The starting design was a nanobody (VHH) directed at a ubiquitin-like protein from Pseudomonas.

Target sequence: MTNINSDSGKINIRVMDQLRSTMQFEIKKTTILKKLMSAYCERSGAAIESLEFRLDGQPINKMDTPELLDMEDGDVIEVYQKNTLYS

Starting design: QVQLQESGGGLVQAGGSLRLSCAASGNTLSNYVVGWYRQAPGKEREFVAGIRGDRTSYADSVKGRFTISRDNAKNTVYLQMNSLKPEDTAVYYCAAYLRFSNYAYWGQGTQVTVSS

Folding the sequences together gives this model.
């Protein structure tokens, strides 16, 4: 079955860790990204304070939204442990 | 450094209008993403509207009723709120941040109360 829901105002975003493991989230384009970051942490068991989230290598402001950040369906947010700069 | 001051809140009857202002000092807002957020008692702060350059964005609950605009000459961002509803009652905050930055500057908030 093919179902095109391009008009729902939602996009699918993948969050990829340093081991290339991914979680997928569907959120509205106007959702504050802190909500996605919090959901990732709940499902992975991580503390949000220990993580850094980036898009295309750039840090993401947690108060930003996918729409204001010009994200597209299928975009990948990268997540890192904050102290991995030495490894 | 940017300091933000909200103004324009108050008490208004349902169906009425208010215009909020977010005036900045210390630096220009022209390169900043500026957003309006609101928080009702007992609820989390939620996005209302934002502006980055020419791009604007609105929460679904306010589309068609609220308009965000920027006046760079006055270093001020406005939120025009029309057709106000009791559920719009909240403290409204403006925030400004540079794209690709972890830090945001916040105003102290202005109360909007919509009575029936």
């Amino acid at each position: 079955m093919t179902n095109i829901n391009s008009d729902s105002g939602k996009i699918n975003i993948r969050v990829m860790d340093q081991l290339r493991s991914t979680m997928q989230f569907e959120i509205k384009k106007t959702t504050i990204l802190k909500k996605l970051m919090s959901a990732y942490c709940e499902r992975s068991g991580a503390a949000i304070e220990s993580l850094e989230f980036r898009l295309d290598g750039q840090p993401i402001n947690k108060m930003d939204t996918p729409e204001l950040l010009d994200m597209e369906d299928g975009d990948v947010i990268e997540v890192y442990q904050k102290n991995t700069l030495y490894s | 450094q940017v300091q933000l001051q909200e103004s324009g809140g108050g008490l208004v009857q349902a169906g009425g209008s208010l215009r909020l202002s977010c005036a900045a000092s210390g630096n220009t807002l022209s390169n900043y993403v500026v957003g309006w957020y609101r928080q009702a008692p007992g609820k989390e702060r939620e996005f209302v509207a934002g502006i980055r350059g020419d791009r604007t964005s609105y929460a679904d609950s306010v589309k068609g009723r609220f308009t965000i605009s920027r006046d760079n000459a006055k270093n001020t961002v406005y939120l025009q709120m029309n057709s106000l509803k009791p559920e719009d009652t909240a403290v409204y905050y403006c925030a400004a941040y540079l794209r690709f930055s972890n830090y945001a500057y916040w105003g102290q908030g202005t109360q909007v109360t919509v009575s029936s």

Residues are numbered sequentially along each chain, not by an antibody scheme. All structures and binding changes were computed, and none was confirmed by measurement.

The binder sat on a surface made largely of target loops. Framework Y37, F47 and W106 covered a patch comprising target T30, I32, M63, T65 and L68, while framework D60 paired with target K28. CDR2 faced the acidic target residues E67 and D70, and CDR3 lay along target Q58 to D64. Each step was compared with the baseline, the best design up to that point.

Step 1 made F100M in CDR3, where the phenylalanine had rested against target Q58. Predicted binding went down. The variant could not be placed reliably, and the contacts gave no clear explanation.

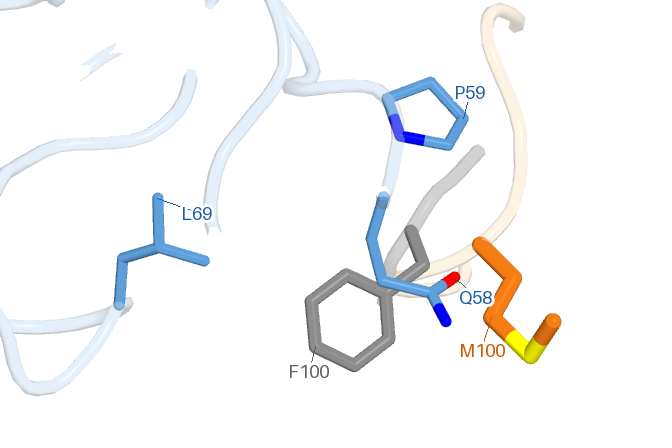
F100M laid onto the earlier pose near target Q58, P59 and L69, with the old side chain gray, the new one orange and target residues blue. The close-ups each come from a single predicted structure, whose polar contacts are dashed; the text counts only contacts that most of the models share.

Step 2 introduced R52L in CDR2. The arginine had formed a hydrogen bond to the backbone of target L68 and a salt bridge with target D70. The complex was predicted to be looser, and its geometry was uncertain. Leucine has neither a charge nor a side-chain donor, which probably accounted for the loss.

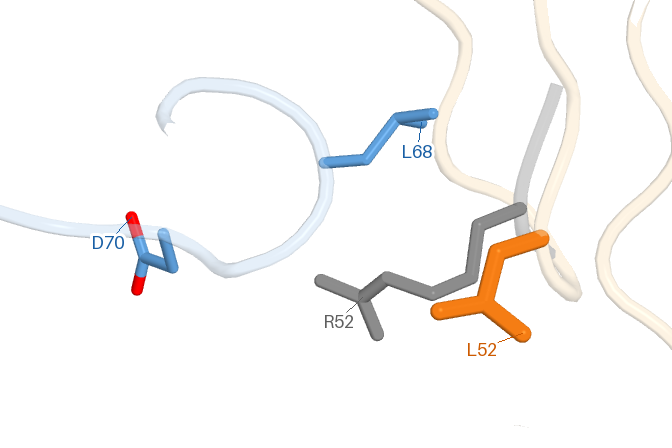
R52L beside target L68 and D70.

Step 3 combined G50E/I51V/N102S. The two CDR2 residues had grazed target L68, and N102 in CDR3 had lightly touched target P59, I60 and N61. The binder was expected to bind far less tightly. No dependable pose emerged, and this step could not separate the three effects.

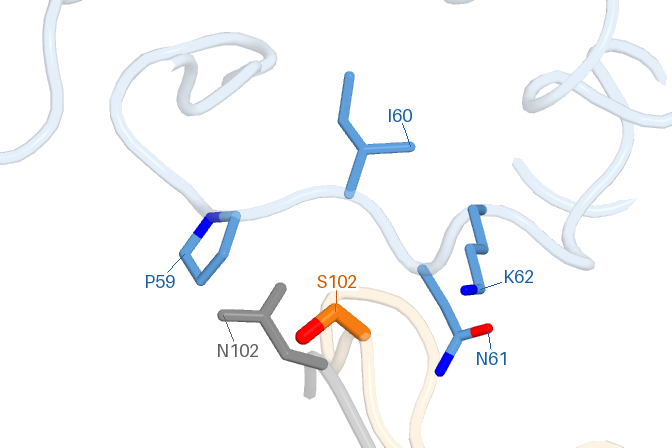
N102S laid onto the earlier pose near target P59, I60, N61 and K62.

Step 4 tested R55Y, replacing a CDR2 arginine that had a salt bridge with target D70. Predicted binding fell. The binder's position was unresolved, but a neutral ring was plausibly a poor replacement for a cation beside this acidic patch.

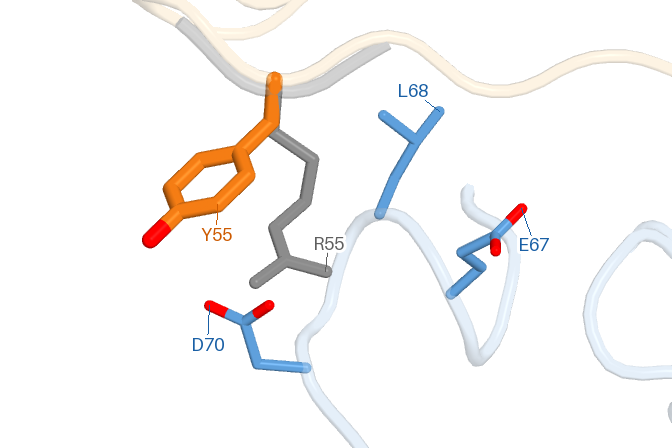
R55Y laid onto the earlier pose near target E67, L68 and D70.

Step 5 made Y97N in CDR3. The tyrosine had lain against target N61 and D64 and hydrogen-bonded to the latter. The modelled complex was much looser, with no trustworthy arrangement. Asparagine may have been too short to reach across to this target loop.

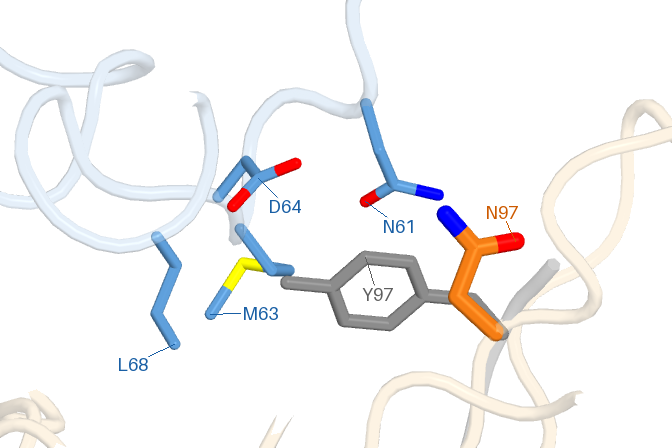
Y97N laid onto the earlier pose near target N61, M63, D64 and L68.

Step 6 introduced R99V/F100G/Y103V in CDR3. R99 had brushed target L69 and D70, F100 had contacted target Q58, and the backbone of Y103 had hydrogen-bonded to target N61. Weaker binding was expected. The pose was indeterminate, and no single substitution could be held responsible.

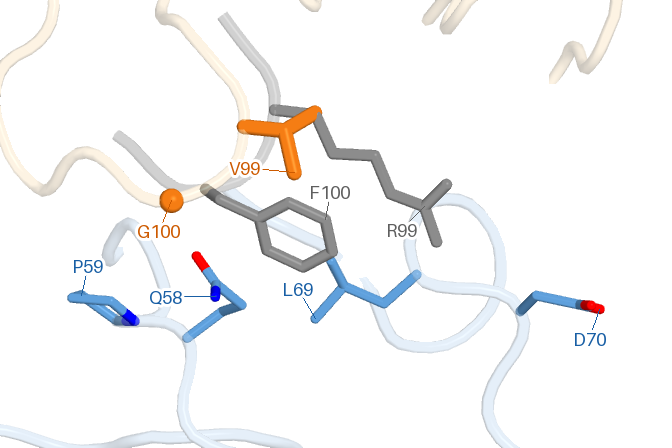
F100G and R99V with target Q58, P59, L69 and D70.

Step 7 tested N102T, at the CDR3 position in slight contact with target P59, I60 and N61. Predicted binding went up, and the variant became the baseline. Threonine made the same marginal contacts, so these did not explain the gain. Its branched side chain may have steadied the loop.

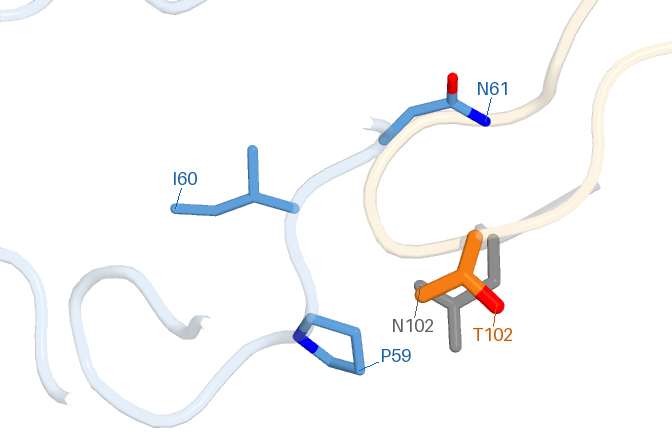
N102T beside target P59, I60 and N61.

Step 8 combined S57Y/Y58M/Y97F. In CDR2, S57 had hydrogen-bonded to target E67 and touched L68, while Y58 had skimmed target T30 and E67. Y97 had covered target N61, M63 and D64, with a hydrogen bond to D64. The complex was predicted to be far looser and could not be modelled with confidence. Crowding at position 57 and removal of the Y97 hydroxyl were possible causes, neither of them isolated.

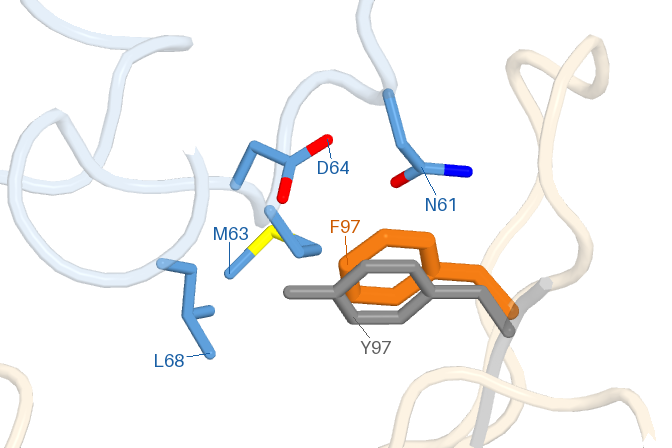
Y97F with target N61, M63, D64 and L68.

Step 9 made S57D, replacing the serine that bonded to target E67 and sat against L68. The binder was expected to bind much less tightly. No reliable pose was found; the likely reason was that a hydrogen-bond donor had given way to a carboxylate that would repel target E67.

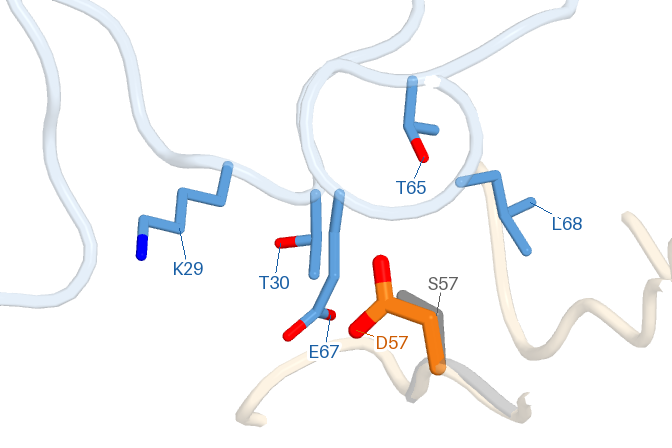
S57D laid onto the earlier pose near target K29, T30, T65, E67 and L68.

Step 10 introduced A104E in CDR3, where alanine had only just reached target N61. Predicted binding rose, and the substitution was carried forward. The glutamate formed a salt bridge with target K62, hydrogen-bonded to N61 and lay against M63. These additions apparently outweighed the loss of the bond between the binder's Y103 backbone and target N61.

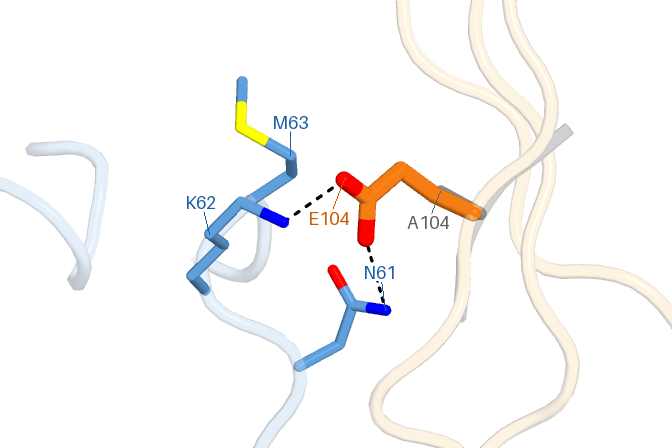
A104E with target N61, K62 and M63.

Step 11 tested G50E alone, at the CDR2 glycine that grazed target L68. The modelled complex was far looser, and its pose was in doubt. Glutamate probably brought too much bulk, along with a negative charge close to target D64. This substitution could therefore have sufficed for the decline in step 3.

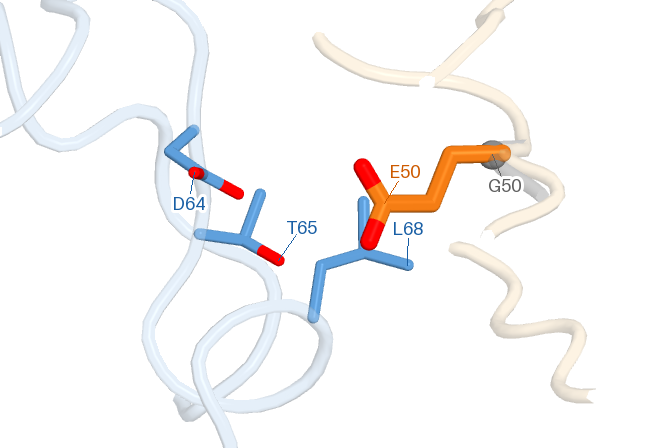
G50E laid onto the earlier pose near target D64, T65 and L68.

Step 12 made R55K. In this baseline, the arginine lay against target D70 in a salt bridge and hydrogen-bonded to the backbone of target E67. Tighter binding was expected, and the variant became the baseline. Lysine kept both polar interactions but rested on E67 instead of D70. Unlike the earlier tyrosine it preserved the charge, and its slimmer tip may have fitted better.

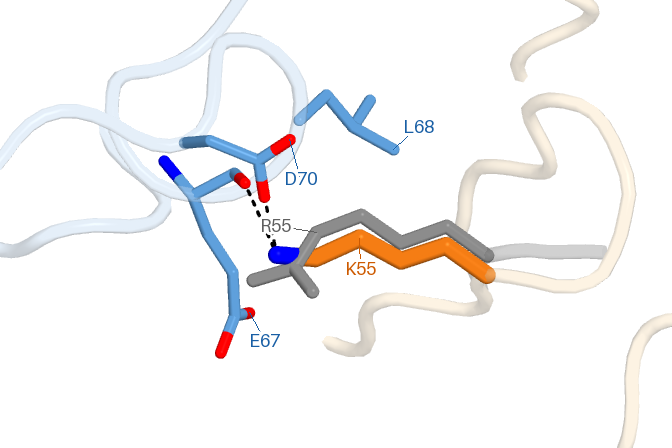
R55K with target E67, L68 and D70.

Step 13 introduced R99Y in CDR3, where the arginine now had no persistent contact with the target. Predicted binding declined. Tyrosine made no lasting contact either, but binder R52 lost its salt bridge with target D70, and binder K55 its bond to the target E67 backbone. The effect thus appeared to be indirect.

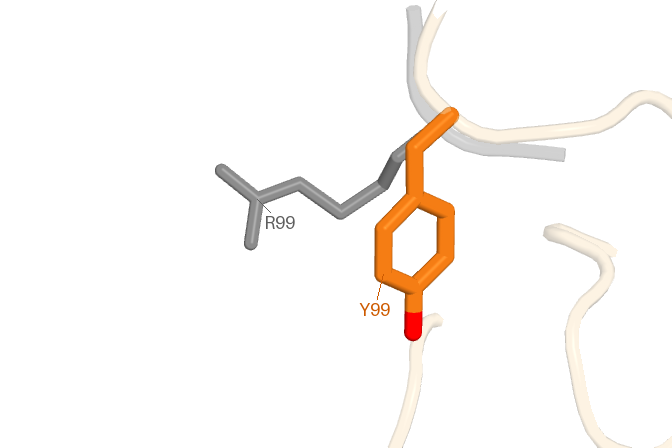
R99Y, with no target residue close enough to be drawn.

Step 14 combined Y97E/R99Y/F100G. Y97 had covered target N61, M63 and D64 and bonded to D64, R99 had lacked a steady partner, and F100 had rested on target Q58. The complex was predicted to be tighter, and all three substitutions were retained.

The binder shifted on the target. E97 formed a salt bridge with target K62, hydrogen-bonded to N61 and to the backbone of K62 and M63, and packed against all three. The G100 backbone bonded to target N61, which Y99 only brushed. V33 in CDR1 settled onto target N61, M63 and D64, while framework Y37 left target M63 and F47 left target T30. Glutamate, longer than the asparagine tried earlier and charged, plausibly anchored the new pose, although its contribution was not isolated.

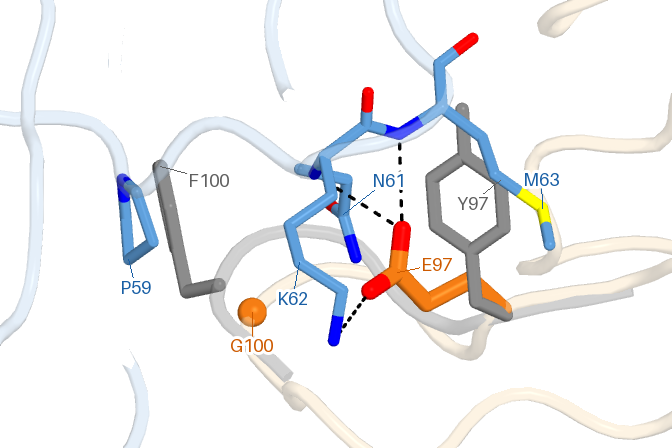
Y97E and F100G with target P59, N61, K62 and M63, the old binder laid onto the new pose.

Step 15 made K55R/E97Y/Y99R. K55 had contacted target L68 and paired with D70, E97 had engaged target N61 to M63, and Y99 had lightly touched target N61. The binder was expected to bind far less tightly.

The pose moved again. R55 kept the salt bridge with target D70, Y97 regained its bond to target D64, and R99 bonded to target Q58 and touched L69. Some earlier contacts returned, including binder Y37 on target M63, but the network around E97 and the packing of V33 disappeared. Their loss probably drove the result, and G100, still present, did not hold the previous pose by itself.

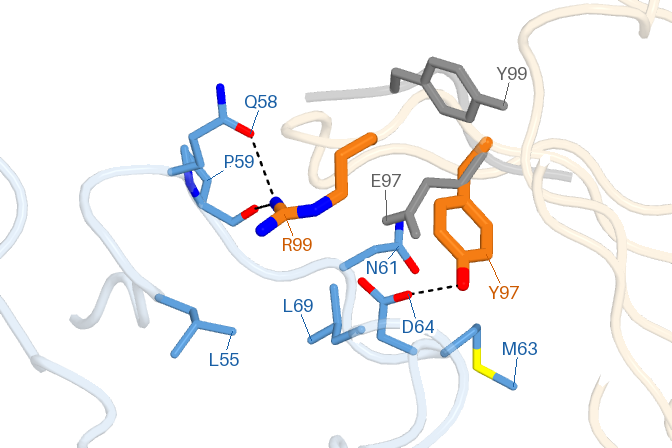
E97Y and Y99R near target Q58, N61, M63, D64 and L69, the old binder laid onto the new pose.

Step 16 tested R52F. In the baseline pose, this CDR2 arginine lay against target D64, L68 and L69 and formed a salt bridge with D64. Predicted binding dropped sharply, and no credible pose was obtained. As with leucine, a hydrophobic side chain seemed unable to replace the charge, even though the acidic partner had changed.

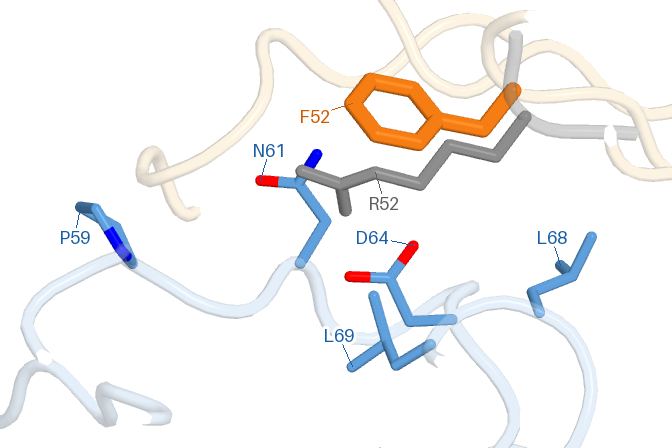
R52F with target P59, N61, D64, L68 and L69.

The best design overall came from step 14 and carried R55K/Y97E/R99Y/F100G/N102T/A104E. It was predicted to bind far better than the starting design, with a confidently modelled interface.

Final design: QVQLQESGGGLVQAGGSLRLSCAASGNTLSNYVVGWYRQAPGKEREFVAGIRGDKTSYADSVKGRFTISRDNAKNTVYLQMNSLKPEDTAVYYCAAELYGSTYEYWGQGTQVTVSS

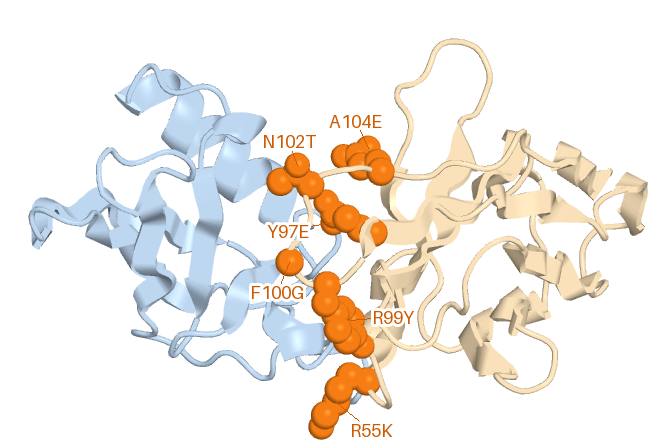
The final complex, with the target pale blue, the binder pale orange and side chains that differ from the start as orange spheres.

The predictions favored a binder that matched the target's charges locally. On the CDR2 side, this meant arginine at 52 for target D64, lysine at 55 for target D70, and a small donor, serine, at 57 for target T65 and E67. On the CDR3 side, it meant glutamates at 97 and 104 for target K62, the latter also reaching target K34. The backbone of binder L98, G100 and S101 bonded to target N61, and that of T102 to target K62. Binder V33, A95 and W106 supplied nonpolar cover for target M63, and Y37 and F47 did so for target I32, while binder D60 paired with target K28.

The predictions disfavored hydrophobic or aromatic replacements at 52 and 55, glutamate in place of G50, aspartate at 57 and asparagine at 97. Y99 and G100 were favored only in company with E97, so the three are best kept together.